The target was a cupin domain-containing protein from Chromatiaceae.

Target sequence: MRIERITSSGEPEPVLYDQAHDEWVLLLSGEARLEIAGETIALSRGDYLFIPAHTPHRVLQTSAEPTSAEPGCTCTWLAIHLEA

Starting nanobody binder, numbered sequentially: QVQLVESGGGSVQAGGSLRLSCAASGQTSSIGTVGWFRQAPGKEREGVAALLRFFDLTYYADSVKGRFTVSLDNAKNTVYLQMNSLKPEDTALYYCAAIGVALGSYRRPENYKYWGQGTQVTVSA

Predicted complex (target, then binder):
């Protein structure tokens, strides 16, 4: 199991991820839109998502919350990688 | 394609109980999350409860916690919403909705791909 905290910029790279392990992601601050398995999902602070192994996904958009005040960040995430 | 059909709505007195059913058909093996939403006249559609199917995780809006229970019958591809201790403010059109991903987000109806037609629940004082 690997846990990481990720900070996103306001202009995320349109990188398509497709990994061989399961992953939980939780949005700690900000707002985001993701594409996963052909679905577009909008996330707010506190929302989470399970990404099964071999499931294509990418970040489409990120933004800071209107009232959130973390300097220099638009979104922060907690990712939990369930690696064999 | 997934089709959802709600049933079990009706009229009850305050303090009463109803059980709603959400029967799923079609490509049901792809469903990851089932949510219940409701819409009262003049108000926005709001999330009530949800079940993350493969993790047996449920969650509830604060306004219904302790009174409503979501459950799943895998053999029948049916999700139930047991509503106890009903109040007049629970009066609304109730919808079930589904999406293929396991999504812990209940406040955004726009995240859900498949929707039932709705079933009316009316709670009189």
């Amino acid at each position: 199991m690997r846990i990481e905290r990720i900070t996103s910029s306001g202009e995320p790279e349109p990188v398509l991820y497709d990994q061989a392990h399961d992953e939980w992601v939780l949005l700690l601050s900000g707002e985001a839109r993701l594409e996963i398995a052909g679905e577009t999902i909008a996330l707010s602070r506190g929302d989470y998502l399970f990404i099964p192994a071999h499931t294509p996904h990418r970040v489409l958009q990120t933004s800071a919350e209107p009232t959130s005040a973390e300097p220099g960040c638009t979104c922060t995430w907690l990712a939990i990688h369930l690696e064999a | 394609q997934v089709q959802l059909v709600e049933s079990g709505g009706g009229s009850v007195q305050a303090g009463g109980s109803l059980r709603l059913s959400c029967a799923a058909s079609g490509q049901t093996s792809s469903i990851g999350t089932v949510g219940w939403f409701r819409q009262a006249p003049g108000k926005e559609r709001e999330g009530v409860a949800a079940l993350l199917r493969f993790f047996d995780l449920t969650y509830y809006a604060d306004s219904v916690k302790g009174r409503f229970t979501v459950s799943l019958d895998n053999a029948k591809n049916t999700v139930y919403l047991q509503m106890n201790s009903l109040k007049p403010e629970d009066t609304a059109l109730y919808y079930c909705a589904a999406i293929g991903v396991a999504l812990g987000s209940y406040r955004r109806p726009e995240n859900y791909k498949y929707w039932g037609q709705g079933t009316q629940v009316t709670v009189s004082a």

All structures and binding effects described here were computed rather than measured.

## Trial 1: CDR2 and CDR3

Phe54→Asn, Ile99→Val and Gly100→Asn in the binder produced tighter predicted binding than the starting design. Ile99 had grazed target Ile41, whereas Val99 packed against target Glu39, as Val101 now did too. Asn100 brushed Glu39, Leu103 left target Leu49, and position 54 made no steady contact in either form. No substitution could be credited individually, and the variant became the current lead.

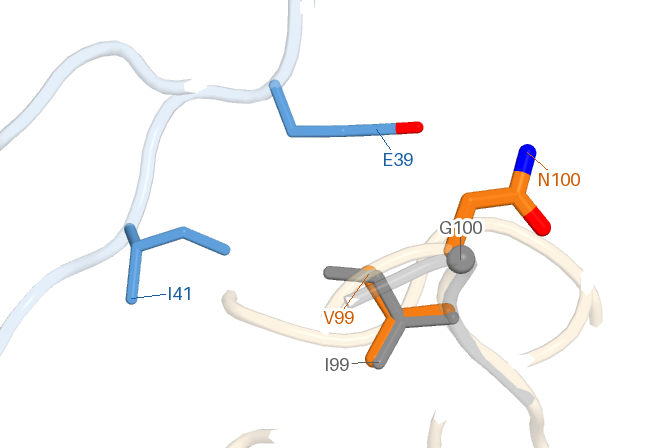
Ile99→Val and Gly100→Asn near target Glu39 and Ile41, with old side chains gray, new ones orange and target residues blue. Throughout, dashed lines are the polar contacts of just the one model drawn; the text counts only contacts that most of the models share.

## Trial 2: Position 102

The binder was changed by Ala102→Tyr, and predicted binding was enhanced. Tyrosine kept alanine's backbone hydrogen bond with target Phe50 and added packing against Phe50 and Pro52, ring-shaped residues that probably suited an aromatic partner. Binder Leu57 also gained contact with target Trp24, and Leu103 regained Leu49. The substitution was carried forward.

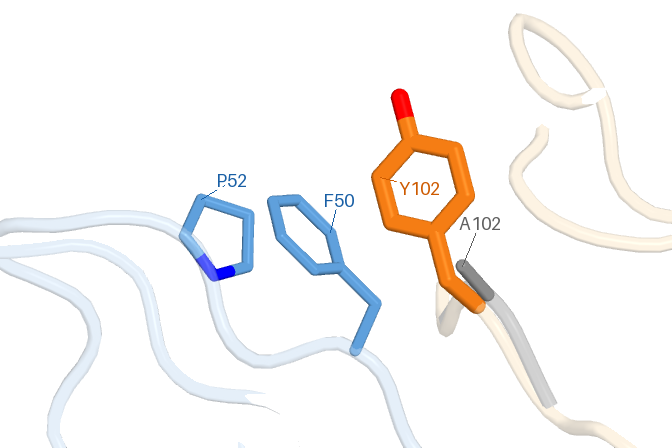
Ala102→Tyr beside target Phe50 and Pro52.

## Trial 3: Position 104

On this prediction, Gly104→Ser would make binding weaker. Serine retained the backbone hydrogen bond with target Tyr48 and added another hydrogen bond and packing there, but binder Leu103 lost target Leu49. Glycine may have permitted a loop shape worth more than the added contacts, and it was kept.

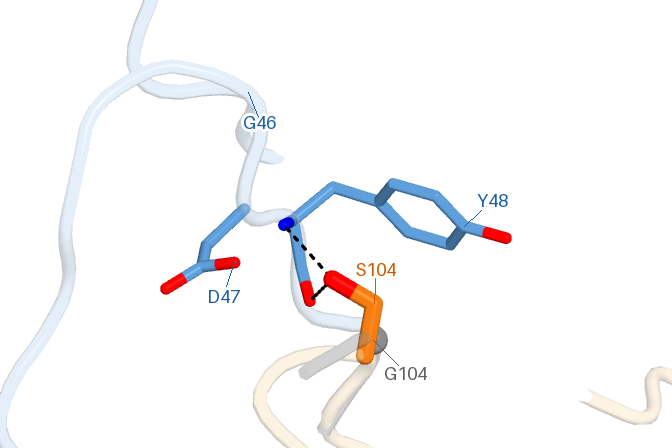
Gly104→Ser beside target Gly46, Asp47 and Tyr48.

## Trial 4: Position 57

Leu57→Tyr appeared detrimental to modelled binding. Leucine had packed against target Trp24 and Tyr48, while tyrosine packed against and hydrogen-bonded to Tyr48 alone. The polar bond apparently did not repay the lost nonpolar contact, and leucine stayed.

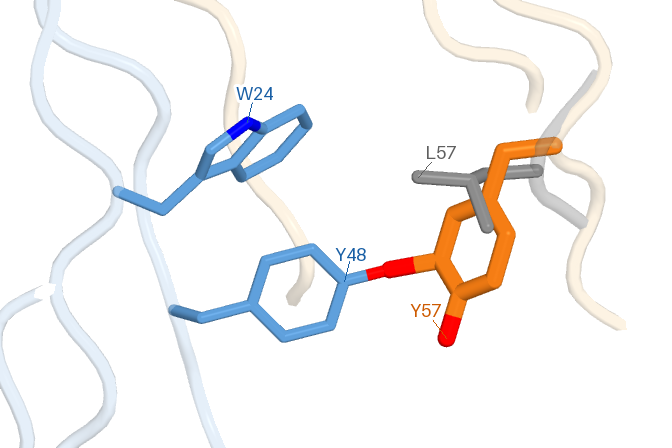
Leu57→Tyr near target Trp24 and Tyr48.

## Trial 5: Positions 104, 105 and 107

The binder bearing Gly104→Tyr, Ser105→Thr and Arg107→Trp was predicted to underperform the current lead by far, and could not be placed reliably on the target. Ser105 had hydrogen-bonded to target Asp47, and Arg107 had formed a salt bridge with it. Lost charge pairing or crowding at 104 might have been responsible.

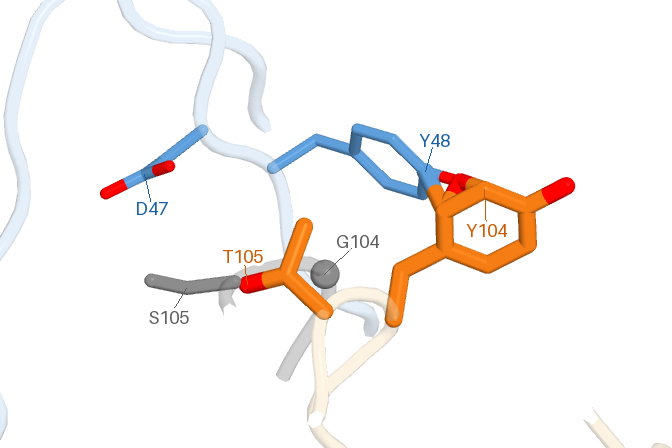
Gly104→Tyr and Ser105→Thr with target Asp47 and Tyr48.

## Trial 6: Positions 57, 59 and 101

Together, Leu57→Phe, Tyr59→Ser and Val101→Ala reduced predicted affinity. Phe57 kept target Trp24 but lost Tyr48, and Ser59 gave up tyrosine's hydrogen bond and packing with that same residue. Ala101 reached only target Ile41, where valine had also covered Ile36 and Glu39. These losses probably outweighed binder Asn100's new hydrogen bond to Glu39.

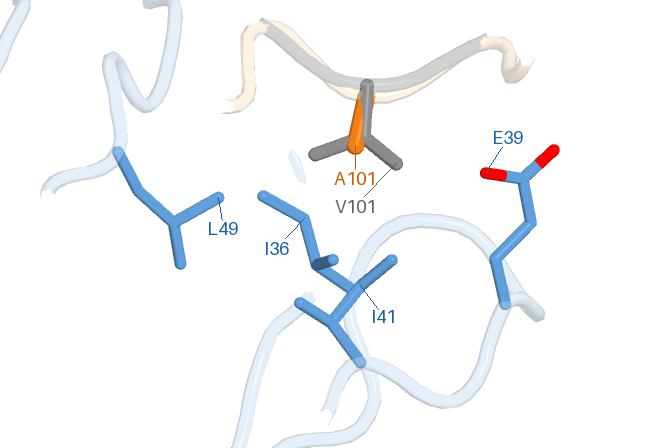
Val101→Ala near target Ile36, Glu39, Ile41 and Leu49.

## Trial 7: Positions 52, 57 and 113

Leu52→Glu, Leu57→Ile and Lys113→Phe produced far looser predicted binding than the current lead, with no dependable model of the complex. Both leucines had packed on target Trp24, and Lys113 had paired with target Glu39. Placing a charge in a nonpolar patch and removing a salt bridge were both plausible costs.

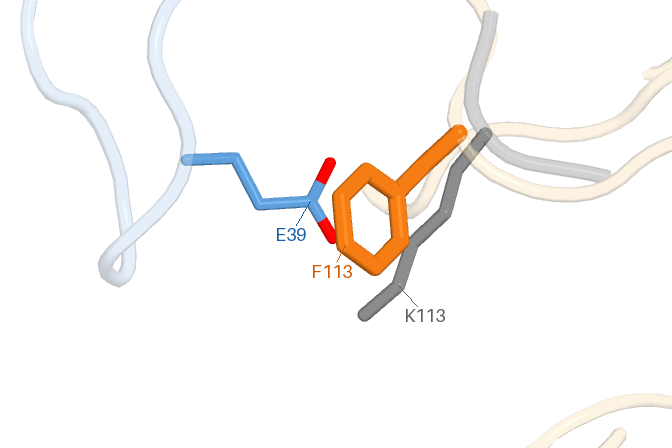
Lys113→Phe with target Glu39.

## Trial 8: Positions 57, 104 and 105

The binder received Leu57→Ile, Gly104→Ser and Ser105→Ala, and predicted binding was impaired. Isoleucine, branched closer to the backbone, only skimmed target Trp24 and Tyr48. Alanine lacked the hydroxyl that had bonded to target Asp47. Ser104 again gained contacts with Tyr48 while binder Leu103 lost target Leu49.

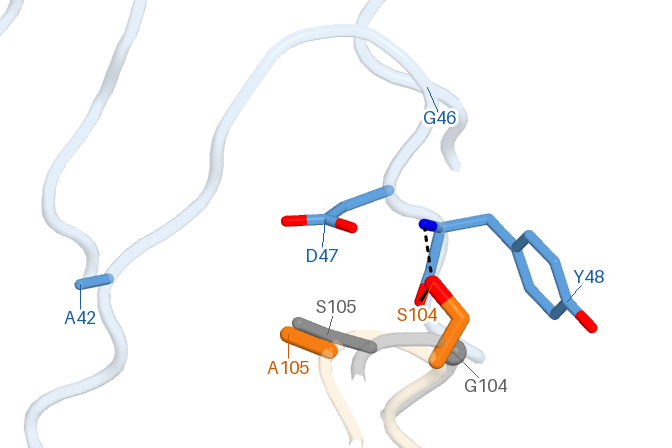
Gly104→Ser and Ser105→Ala near target Ala42, Asp47 and Tyr48.

## Trial 9: Positions 100, 107 and 111

According to the model, Asn100→Ser, Arg107→Lys and Asn111→Val would make binding much weaker. Ser100 packed on target Glu39, but Lys107 did not maintain the salt bridge to target Asp47, which binder Arg108 took up. Valine could not reproduce Asn111's hydrogen bond to the target Ala42 backbone and lost its packing on Ile41 and Ala42. Neighboring binder residues also shed contacts, suggesting that the loop had loosened.

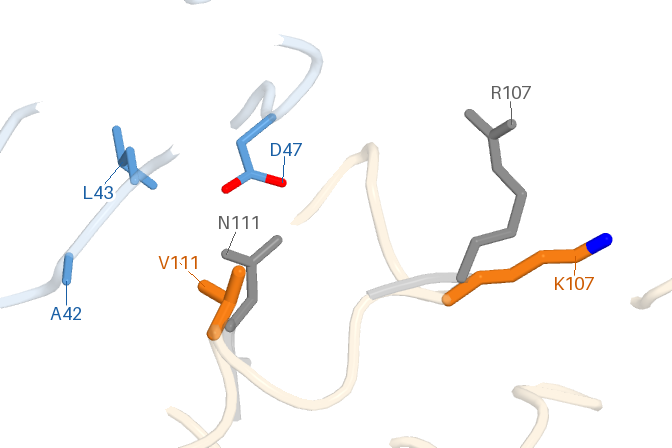
Asn111→Val and Arg107→Lys near target Ala42, Leu43 and Asp47, with the old binder superimposed on the new pose.

## Trial 10: Positions 101, 103 and 108

Val101→Leu, Leu103→Gly and Arg108→Asn appeared highly detrimental to computed binding. Leu101 kept valine's partners, but Gly103 had no side chain to cover target Ile41 and Leu49. Asn108 lost arginine's salt bridge with target Glu31 and hydrogen bond to Ser44, and binder Tyr102 slipped off target Pro52. The two shortened side chains were the likelier causes.

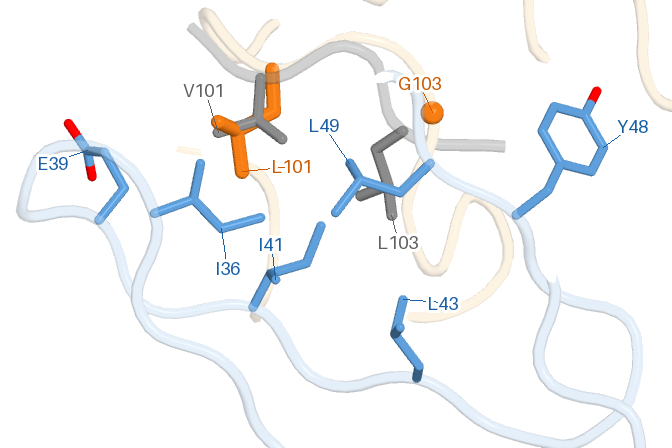
Val101→Leu and Leu103→Gly near target Ile36, Glu39, Ile41 and Leu49.

## Trial 11: Positions 55, 99 and 111

The binder bearing Phe55→Met, Val99→Ile and Asn111→Thr fell far short of the current lead in predicted binding. Methionine preserved packing on target Trp24 and Phe50, while Ile99 exchanged packing on target Glu39 for a faint touch on Ile41. Thr111 lost the bond to the target Ala42 backbone. As in trial 9, binder Leu103 left Ile41 and Arg108 left Ala42, suggesting that Asn111 braced the loop.

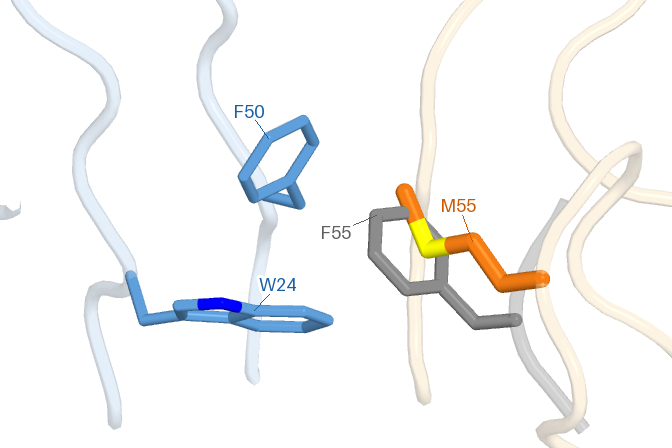
Phe55→Met beside target Trp24 and Phe50.

## Trial 12: Positions 57, 102 and 107

Leu57→Asp, Tyr102→Arg and Arg107→Tyr greatly reduced predicted affinity and left the binding orientation uncertain. Charges replaced two side chains that had packed on target rings, including Trp24 and Phe50, and a partner of target Asp47 was removed. Their separate effects could not be resolved.

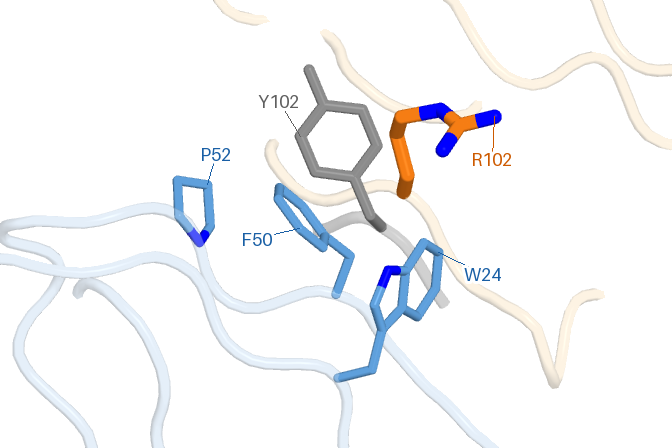
Tyr102→Arg with target Trp24, Phe50 and Pro52.

## Trial 13: Positions 55, 105 and 108

Phe55→Pro, Ser105→Arg and Arg108→Ser produced much looser modelled binding than the current lead. The binder shifted, and Arg105 formed a salt bridge with target Asp47 and a hydrogen bond to the Arg45 backbone. These gains apparently could not compensate for Pro55 losing target Trp24 and Ser108 losing target Glu31, Ala42 and Ser44.

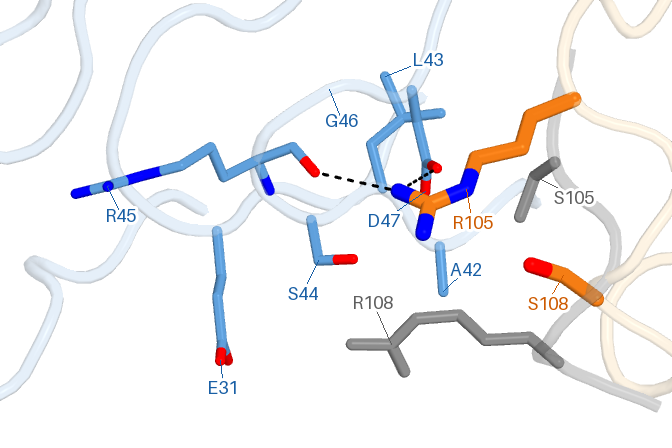
Ser105→Arg and Arg108→Ser near target Glu31, Ser44, Arg45 and Asp47.

## Trial 14: Positions 55, 57 and 103

The binder was changed by Phe55→Pro, Leu57→Arg and Leu103→Phe, and predicted binding was severely impaired. No trustworthy pose emerged. The first two substitutions removed nonpolar partners of target Trp24, and phenylalanine may have been too bulky for leucine's place against target Ile41 and Leu49.

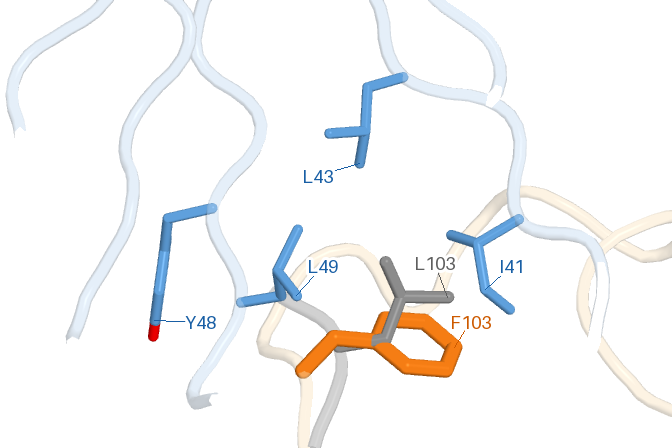
Leu103→Phe with target Ile41, Leu43, Tyr48 and Leu49.

## Trial 15: Positions 34, 100 and 103

On this prediction, Val34→Met, Asn100→Asp and Leu103→Val would make binding stronger. The smaller Val103 still packed on target Ile41 and Leu49. Elsewhere, binder Ser105 gained a hydrogen bond to the target Ala42 backbone, and Tyr106 and Lys113 gained packing on target Tyr48 and Glu39, respectively. The loop may have seated more closely, although the contacts did not explain the other substitutions: position 34 never steadily touched the target, and Asp100 brought a like charge near Glu39. This variant became the current lead.

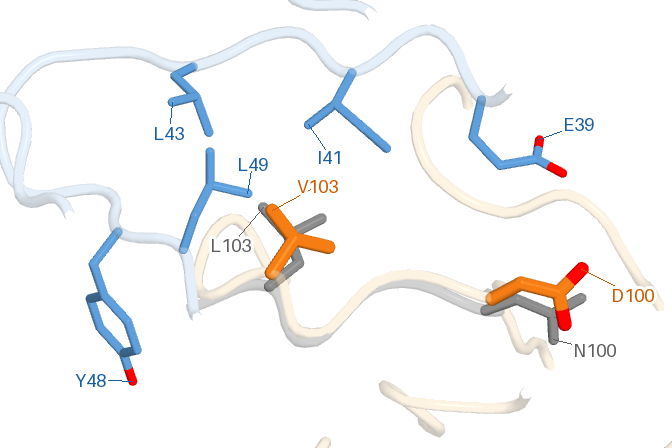
Leu103→Val and Asn100→Asp near target Glu39, Ile41 and Leu49.

## Trial 16: Positions 100, 102 and 103

Asp100→Ser, Tyr102→Ala and Val103→Leu appeared detrimental to predicted binding. Ser100 replaced the like-charge pairing with a hydrogen bond to target Glu39, but Ala102 lost packing on target Phe50 and Pro52, and Leu103 missed Leu49. The contacts just gained by binder Ser105 and Tyr106 also disappeared. Given trial 2, removing the tyrosine probably contributed.

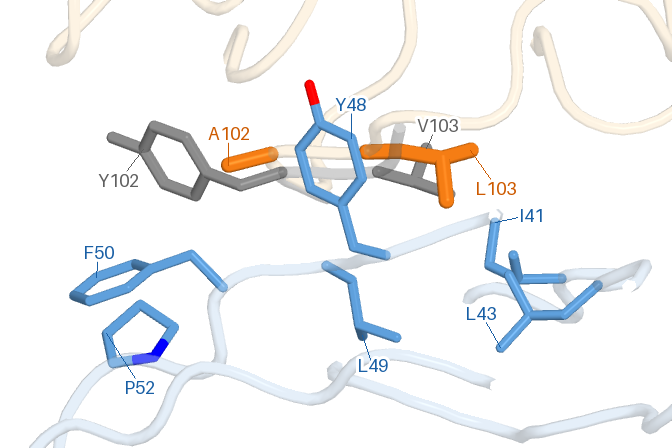
Tyr102→Ala and Val103→Leu near target Ile41, Leu49, Phe50 and Pro52.

## Requirements of the target

The best design came from trial 15 and carried Val34→Met, Phe54→Asn, Ile99→Val, Gly100→Asp, Ala102→Tyr and Leu103→Val. It had a confidently modelled interface and was predicted to bind far better than the starting design.

Final sequence: QVQLVESGGGSVQAGGSLRLSCAASGQTSSIGTMGWFRQAPGKEREGVAALLRNFDLTYYADSVKGRFTVSLDNAKNTVYLQMNSLKPEDTALYYCAAVDVYVGSYRRPENYKYWGQGTQVTVSA

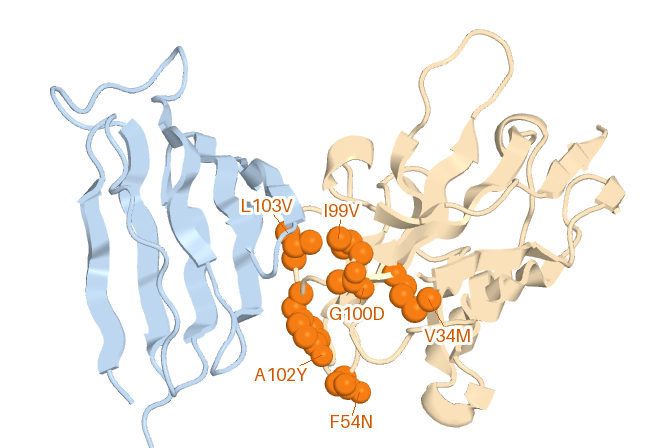
The final complex, with the target pale blue, the binder pale orange and side chains differing from the start as orange spheres.

The predictions favored a CDR3 whose backbone bonded to target Tyr48 and Phe50, with glycine at 104 and an aromatic ring at 102 against target Phe50 and Pro52. They also favored nonpolar Leu52, Phe55 and Leu57 around target Trp24, and compact aliphatic residues at 101 and 103 over target Ile36, Ile41 and Leu49. The preferred polar pairings joined binder Ser105 to target Asp47, Asn111 to the Ala42 backbone, Arg108 to Glu31 and Ser44, and Lys113 to Glu39.

The predictions disfavored side chains at 104, replacing Leu57, placing charges against the target's aromatic rings, and removing these polar partners. Only the substitutions Ala102→Tyr, Gly104→Ser and Leu57→Tyr were tested alone, so the other preferences remained inferences from combined changes.